The site on this Roseobacteraceae carboxypeptidase posed a mixed chemical problem: a binder had to cover bulky aromatic side chains, several of them on loops, while also accommodating the polar and charged groups beside them.

Target sequence: MGAVMTVDLTRGESARILDYCRKARLTTAQTAYVMATALWETNKTMLPVEEAYWLSDTWRRKNLRYYPWHGRGFVQLTWEANYRKAGHLLGCDLTRDPARAMQPDIAARILVRGMCEGWFTNQRLDQFITAARHDFIGARRVVNGTDRADEIAALARDYHAALQDAAPRRVSWISVLLSFFMKGKVA

Starting minibinder, 69 residues: QFNLFRVSALAFFVYKHYDDPELARRLQHLEATGATPEEYADFLRWALKDGKIDDSSREMIEAFLEENA

The predicted pose of the binder on its target:
């Protein structure tokens, strides 16, 4: 690939995911990897997606053994046991109403907490990425094996650069808040 | 005939589940050129004929093309 591609920090539910990363006190590098994972798993839409959403629900019911607990959200939460676990950890019933895993807030909470707490593979984001170490290739193990580790790492490096460019450098937080309020009043 | 959002999503699904340089090259070309829905469908037809994809992915592509033919 020739040119460096700038990722889009505003696409889809990006702002919601960034907010949850901030609340979880993730480093910029950890946040970048969460964003890259979501971008990859959502086919670059940054919206919660349903497994085989290009096909009908009739097709999913007929062809997916784990229906109706098929893949949903930013990390493709799949299987009744995993829906039950996520529901218990979040304090909501995802087993009786698995479609709730498509709600943007719930999907973002599953993504961020799941990666931070090792819900998917028993490996946590901070085992690979800390303030001092950025093992973006190894971090694939948090969600899956090692498939596509290099491609997701490249996305994470792009997100990391974009997040560093957007971060306030030496400006007053009051000045940053004033800029935000002025833009919001215009919109 | 084909919805661009759905056909391109299926194309990306095929790409990301099969680590094949030929699949990658073809999909990257489609994305770089702003391909039409029919060009994405041609990629899926190529994958059915010449791609190394498993039976479940084959069935998914066939169902999609049939539902949207």
């Amino acid at each position: 690939m020739g040119a460096v591609m700038t990722v889009d920090l505003t696409r889809g539910e990006s702002a919601r995911i960034l907010d949850y990363c901030r609340k979880a006190r993730l480093t910029t590098a950890q946040t970048a990897y969460v964003m890259a994972t979501a971008l990859w798993e959502t086919n670059k839409t940054m919206l919660p997606v349903e497994e085989a959403y290009w096909l009908s629900d009739t097709w999913r019911r007929k062809n997916l053994r784990y229906y109706p607990w098929h893949g949903r959200g930013f990390v493709q939460l799949t299987w009744e046991a995993n829906y039950r676990k996520a529901g218990h950890l979040l304090g909501c019933d995802l087993t009786r109403d698995p479609a709730r895993a498509m709600q943007p807030d719930i999907a973002a909470r599953i993504l961020v907490r799941g990666m931070c707490e090792g819900w998917f593979t028993n490996q946590r984001l901070d085992q690979f990425i800390t303030a001092a170490r950025h093992d973006f290739i190894g971090a694939r193990r948090v969600v899956n094996g090692t498939d596509r580790a290099d491609e997701i790492a490249a996305l994470a490096r792009d997100y990391h650069a974009a997040l560093q460019d957007a971060a306030p450098r030496r400006v007053s937080w009051i000045s940053v808040l004033l800029s935000f309020f002025m833009k919001g009043k215009v919109a | 005939q084909f919805n661009l959002f759905r056909v391109s999503a299926l194309a990306f699904f095929v790409y990301k589940h099969y680590d094949d340089p030929e699949l990658a090259r073809r999909l990257q070309h489609l994305e770089a050129t702003g391909a039409t829905p029919e060009e994405y469908a041609d990629f899926l037809r190529w994958a059915l004929k010449d791609g190394k994809i498993d039976d479940s992915s084959r069935e998914m592509i066939e169902a999609f093309l049939e539902e949207n033919a």

All structures and binding effects were computed, not measured. Each variant was made from, and compared with, the best design up to that point, called the parent sequence.

## Variant 1: L10I

L10I was likely a setback. In binder helix 1, L10 had rested against target W54, and with isoleucine the binder could not be placed reliably. Branching next to the backbone may have suited the helix or the ring less well, despite similar hydrophobicity.

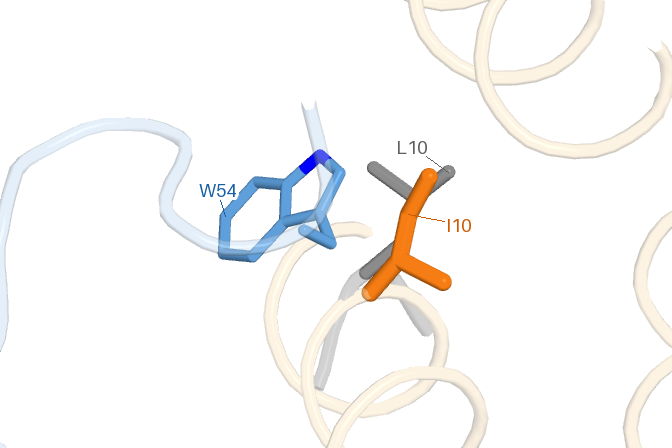
L10I beside target W54, with the old side chain gray, the new one orange and target residues blue. Dashes in these pictures mark polar contacts in a single prediction; a bond that most other predictions lack is treated as absent in the text.

## Variant 2: E67Q

The E67Q variant was predicted to bind more loosely than the parent sequence. E67, in binder helix 4, had only grazed target L55, S56 and W59, yet removing its charge left no dependable binding pose. Such marginal contacts did not explain the loss.

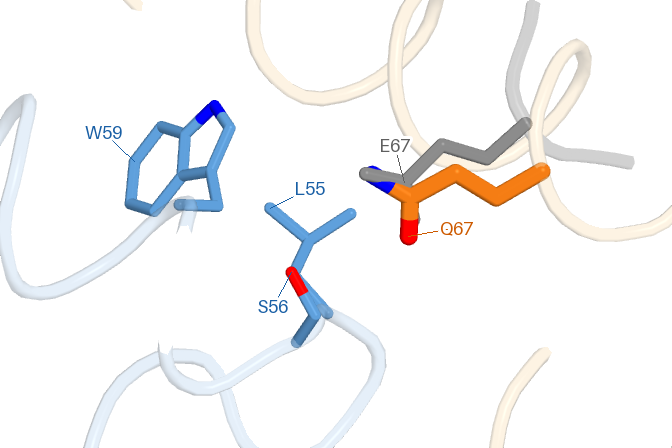
E67Q with target L55, S56 and W59.

## Variant 3: A9G

In silico, the A9G variant's affinity improved greatly over the parent sequence. The helix 1 alanine had pressed against target Y53 and W54, whereas glycine just brushed those rings and N43. Glycine usually costs helix stability, so the gain suggested that even a methyl group crowded this spot. A9G was carried forward.

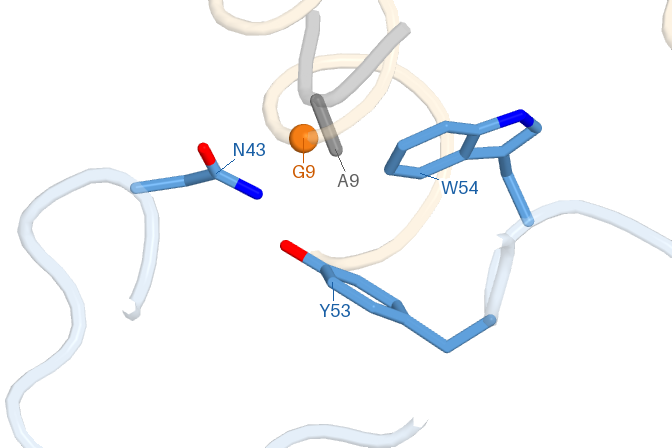
A9G with target N43, Y53 and W54.

## Variant 4: L10I and K16A

With L10I and K16A, predicted binding came out much weaker, and no trustworthy pose emerged. K16, in binder helix 1, had lain against target W40 and hydrogen-bonded to the W40 backbone and N43, with a further backbone hydrogen bond to R148. Alanine lacks lysine's reach and amino group, but L10I had already hurt alone, so the blame could not be divided.

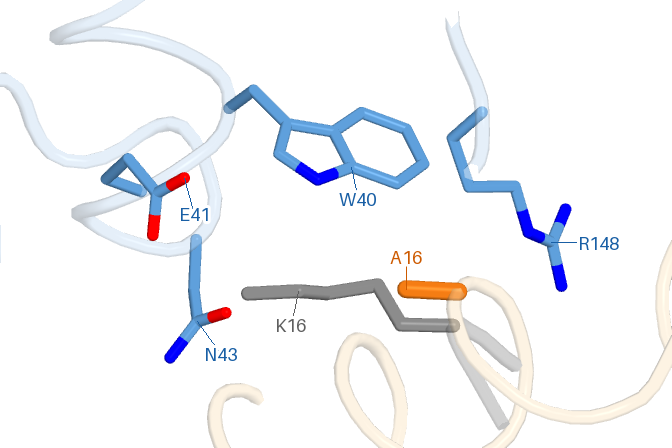
K16A laid onto the earlier design's pose, with target W40, E41, N43 and R148.

## Variant 5: R6L

Following R6L, the binder was expected to hold the target more tightly. Arginine at this helix 1 position had contacted target W54, while leucine engaged both Y53 and W54, probably because a compact hydrocarbon suited the aromatic pair.

Elsewhere, binder F12 traded target W40 for V4 and M5, and binder Y15 also reached V4. Binder Y18 lost its backbone hydrogen bond to target R148, and binder A63 left target L55. R6L joined the parent sequence.

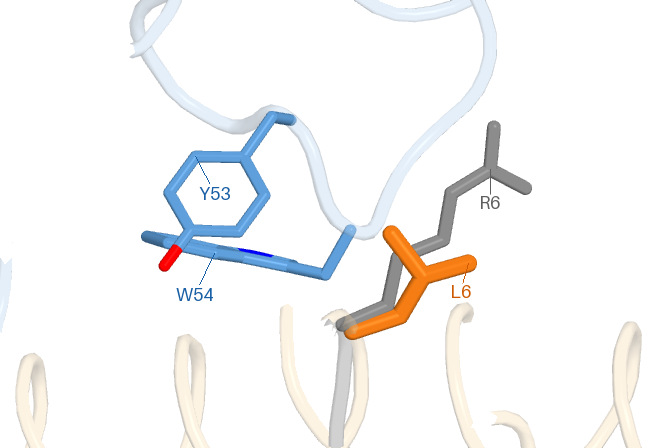
R6L with target Y53 and W54.

## Variant 6: F13V and R25K

The bottom line on F13V with R25K was much poorer predicted binding. In helix 1, valine still touched target W54, as F13 had, but in helix 2, lysine gave up R25's contact with target M1. The binder shifted, and its F12 and Y15 lost hold of the target's N-terminus. Valine may have covered the tryptophan too sparsely, though neither mutation was tested alone.

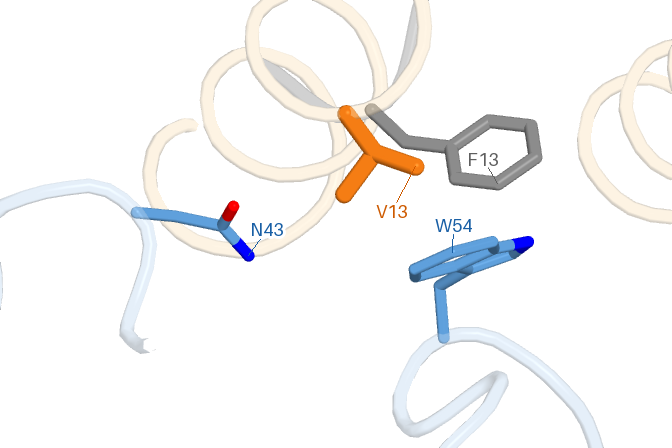
F13V with target N43 and W54.

## Variant 7: L6S and Q28F

L6S with Q28F was likely a major setback. Binder L6 had covered target Y53 and W54, and Q28 in helix 2 had sat against target G2 and V4. The variant had no convincing placement. Serine plausibly surrendered hydrophobic contact and phenylalanine may have crowded the target's N-terminus, but their effects could not be separated.

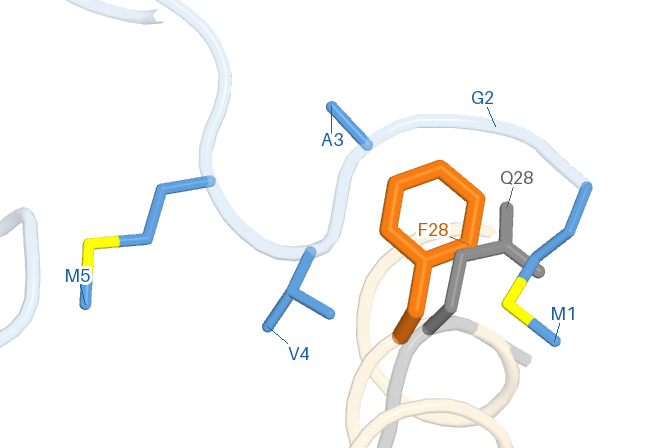
Q28F laid onto the earlier design's pose, with target M1 through M5.

## Variant 8: R25Y and F64Y

R25Y plus F64Y gave a binder predicted to be looser than the parent sequence. Position 25 lost target M1, while position 64, in helix 4, stayed on target W54. Binder F12 moved from target V4 and M5 to W40, and binder L27 lost V4. Either reduced contact with the N-terminus or the extra hydroxyl near the tryptophan could have been responsible.

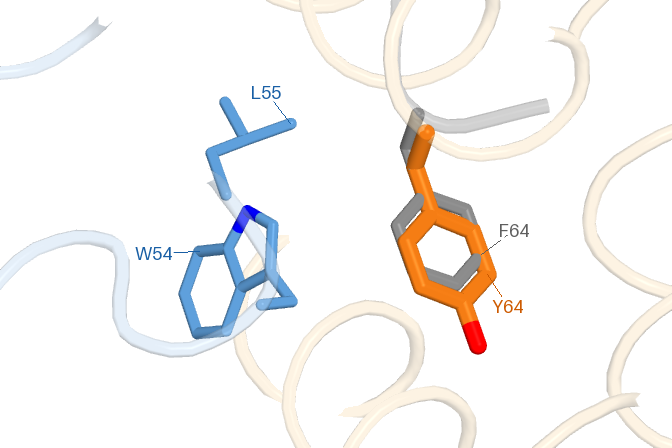
F64Y with target W54 and L55.

## Variant 9: E67Q

In silico, affinity declined sharply when E67Q was made in the parent sequence carrying A9G and R6L. Neither glutamate nor glutamine touched the target consistently, yet binder F12 lost target V4 and M5, and binder Y15 lost V4. An indirect effect of charge was possible, but local contacts again offered no explanation.

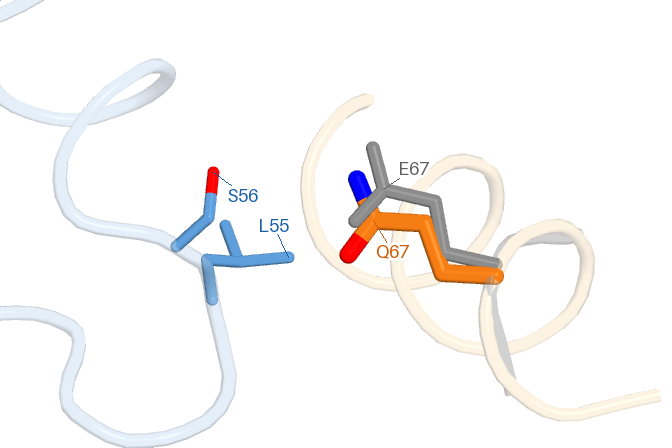
E67Q with target L55 and S56.

## Variant 10: K16A and Q28G

With K16A and Q28G, modelled binding came out far weaker, and the pose became uncertain. The mutations removed both the lysine that bridged target W40 and N43 and the glutamine that met target G2 and V4. Glycine may also have loosened helix 2. Both variants containing K16A fared badly, which implicated the lysine without isolating it.

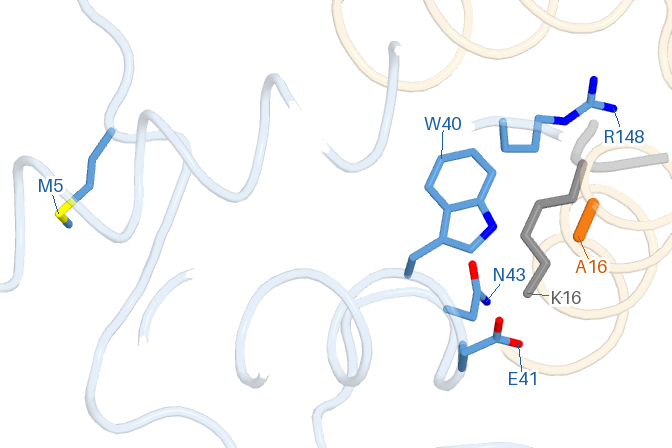
K16A with target M5, W40, E41, N43 and R148.

## Variant 11: Y18S and M60Q

Following Y18S and M60Q, the design was predicted to bind more tightly. In the binder loop after helix 1, Y18 had only skimmed target R148, whereas S18 restored the backbone hydrogen bond. In helix 4, Q60 kept methionine's contacts with target L55 and W59 and replaced its packing against W54 with a hydrogen bond. Glutamine is about as long as methionine, so it could plausibly fill the same space while adding a polar partner.

Binder A63 also regained target L55, and binder D19 eased away from target R148 and the like-charged E151, perhaps relieving repulsion. Both mutations were kept, with the credit unresolved.

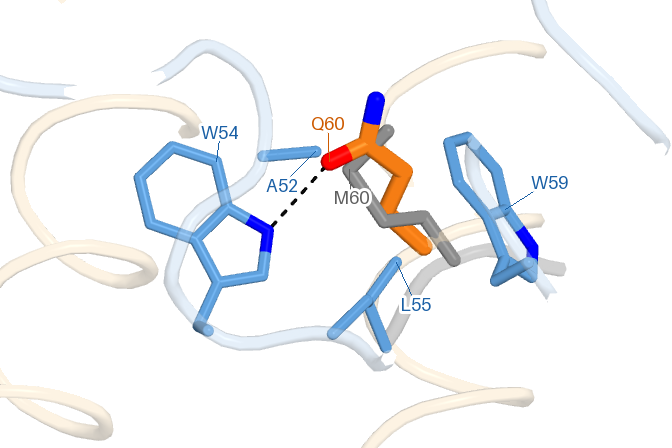
M60Q with target A52, W54, L55 and W59.

## Variant 12: S18W

For S18W, the prediction came down to much poorer binding. Tryptophan lost serine's backbone hydrogen bond to target R148 and found no lasting contact of its own, while binder A63 slipped off target L55. Since tyrosine had made that bond in only some designs, bulky residues may have made the required loop shape harder to hold.

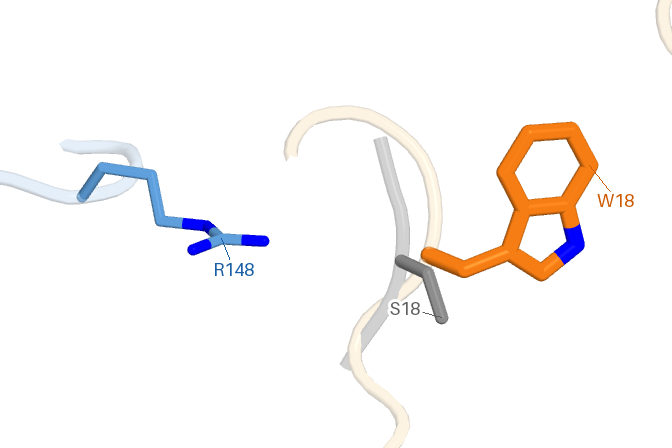
S18W with target R148.

## Variant 13: D19Y

D19Y was likely a wash. Tyrosine in this binder loop lay against target R148, which aspartate had hardly reached. However, binder F12 exchanged target V4 and M5 for W40, and binder Y15 lost V4. The gains and losses may have cancelled, and the parent sequence stayed.

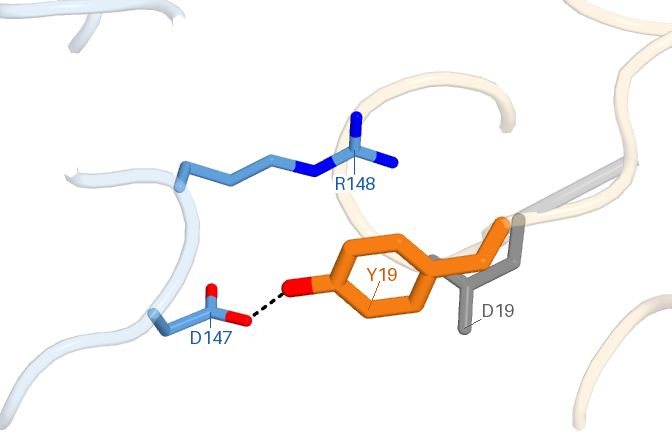
D19Y with target D147 and R148.

## Variant 14: G9L

The G9L variant was expected to bind far more loosely than the parent sequence. Glycine had sat lightly against target N43, Y53 and W54, and leucine yielded no credible pose. Together with the alanine comparison, this suggested that helix 1 passed too close here to accommodate a side chain comfortably.

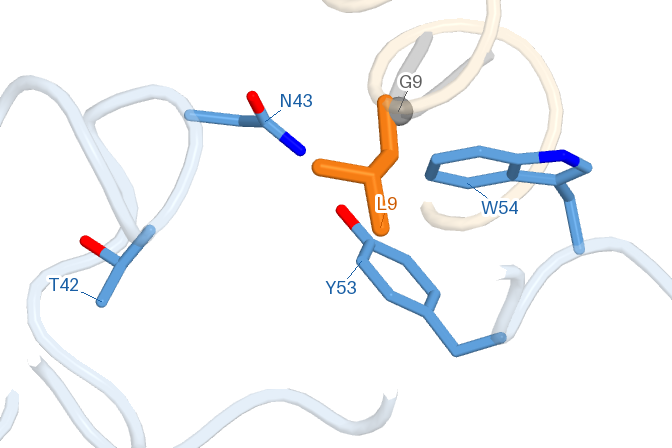
G9L laid onto the earlier design's pose, with target T42, N43, Y53 and W54.

## Variant 15: G34N

The G34N variant's computed affinity was on par with the parent sequence. Neither residue in this binder loop engaged the target consistently. Binder F12 swapped target V4 and M5 for W40, and binder Y15 traded target V4 for a hydrogen bond to E151, apparently to little net effect. G34N was not kept.

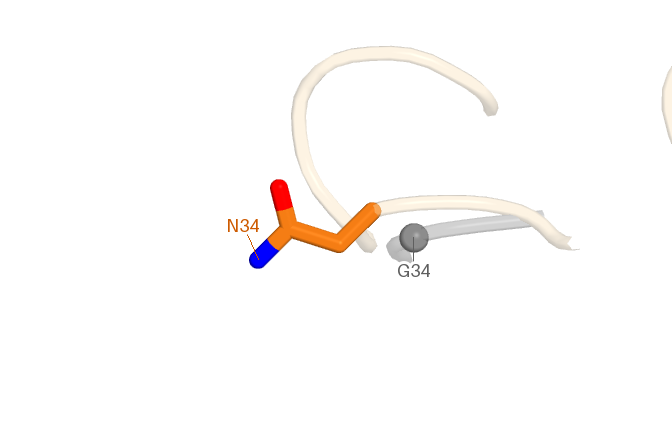
G34N, with no target residue close enough to be drawn.

## The resulting design

The best design combined R6L, A9G, Y18S and M60Q. It had a confidently modelled interface and was predicted to bind far better than the start.

Final sequence: QFNLFLVSGLAFFVYKHSDDPELARRLQHLEATGATPEEYADFLRWALKDGKIDDSSREQIEAFLEENA

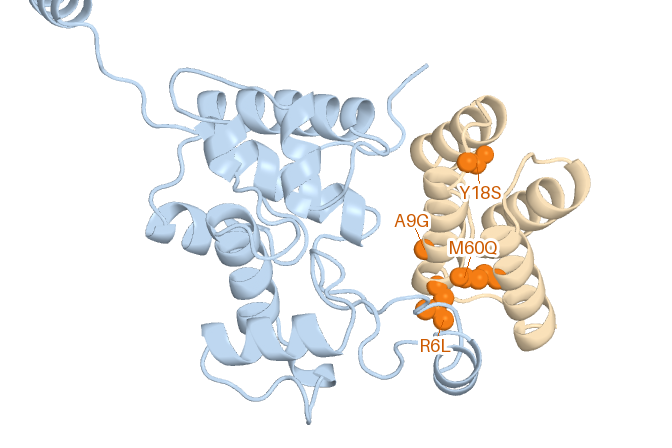
The final complex, with the target pale blue, the binder pale orange and side chains that differ from the start as orange spheres.

The predictions favored surrounding target W54 with hydrophobic binder residues L6, L10, F13 and F64, with binder F5 and L6 covering target Y53. Within that patch, position 9 did best as glycine. At its edge, binder Q60 supplied a hydrogen bond to W54 and, with A63, contacted target L55.

Toward target W40, N43 and R148, the favored arrangement used the long, hydrogen-bonding K16, aromatic Y15 and a small serine at binder position 18. Binder F12, Y15, L27 and Q28 met the target's N-terminus, and binder E31 formed a salt bridge with target K44.

In the binder, the predictions argued against a side chain at 9, isoleucine at 10, tryptophan at 18 and, for unclear reasons, glutamine in place of E67. Shrinking L6, F13 or K16, or replacing R25, Q28 or F64, also looked unfavorable, though that evidence came only from paired mutations.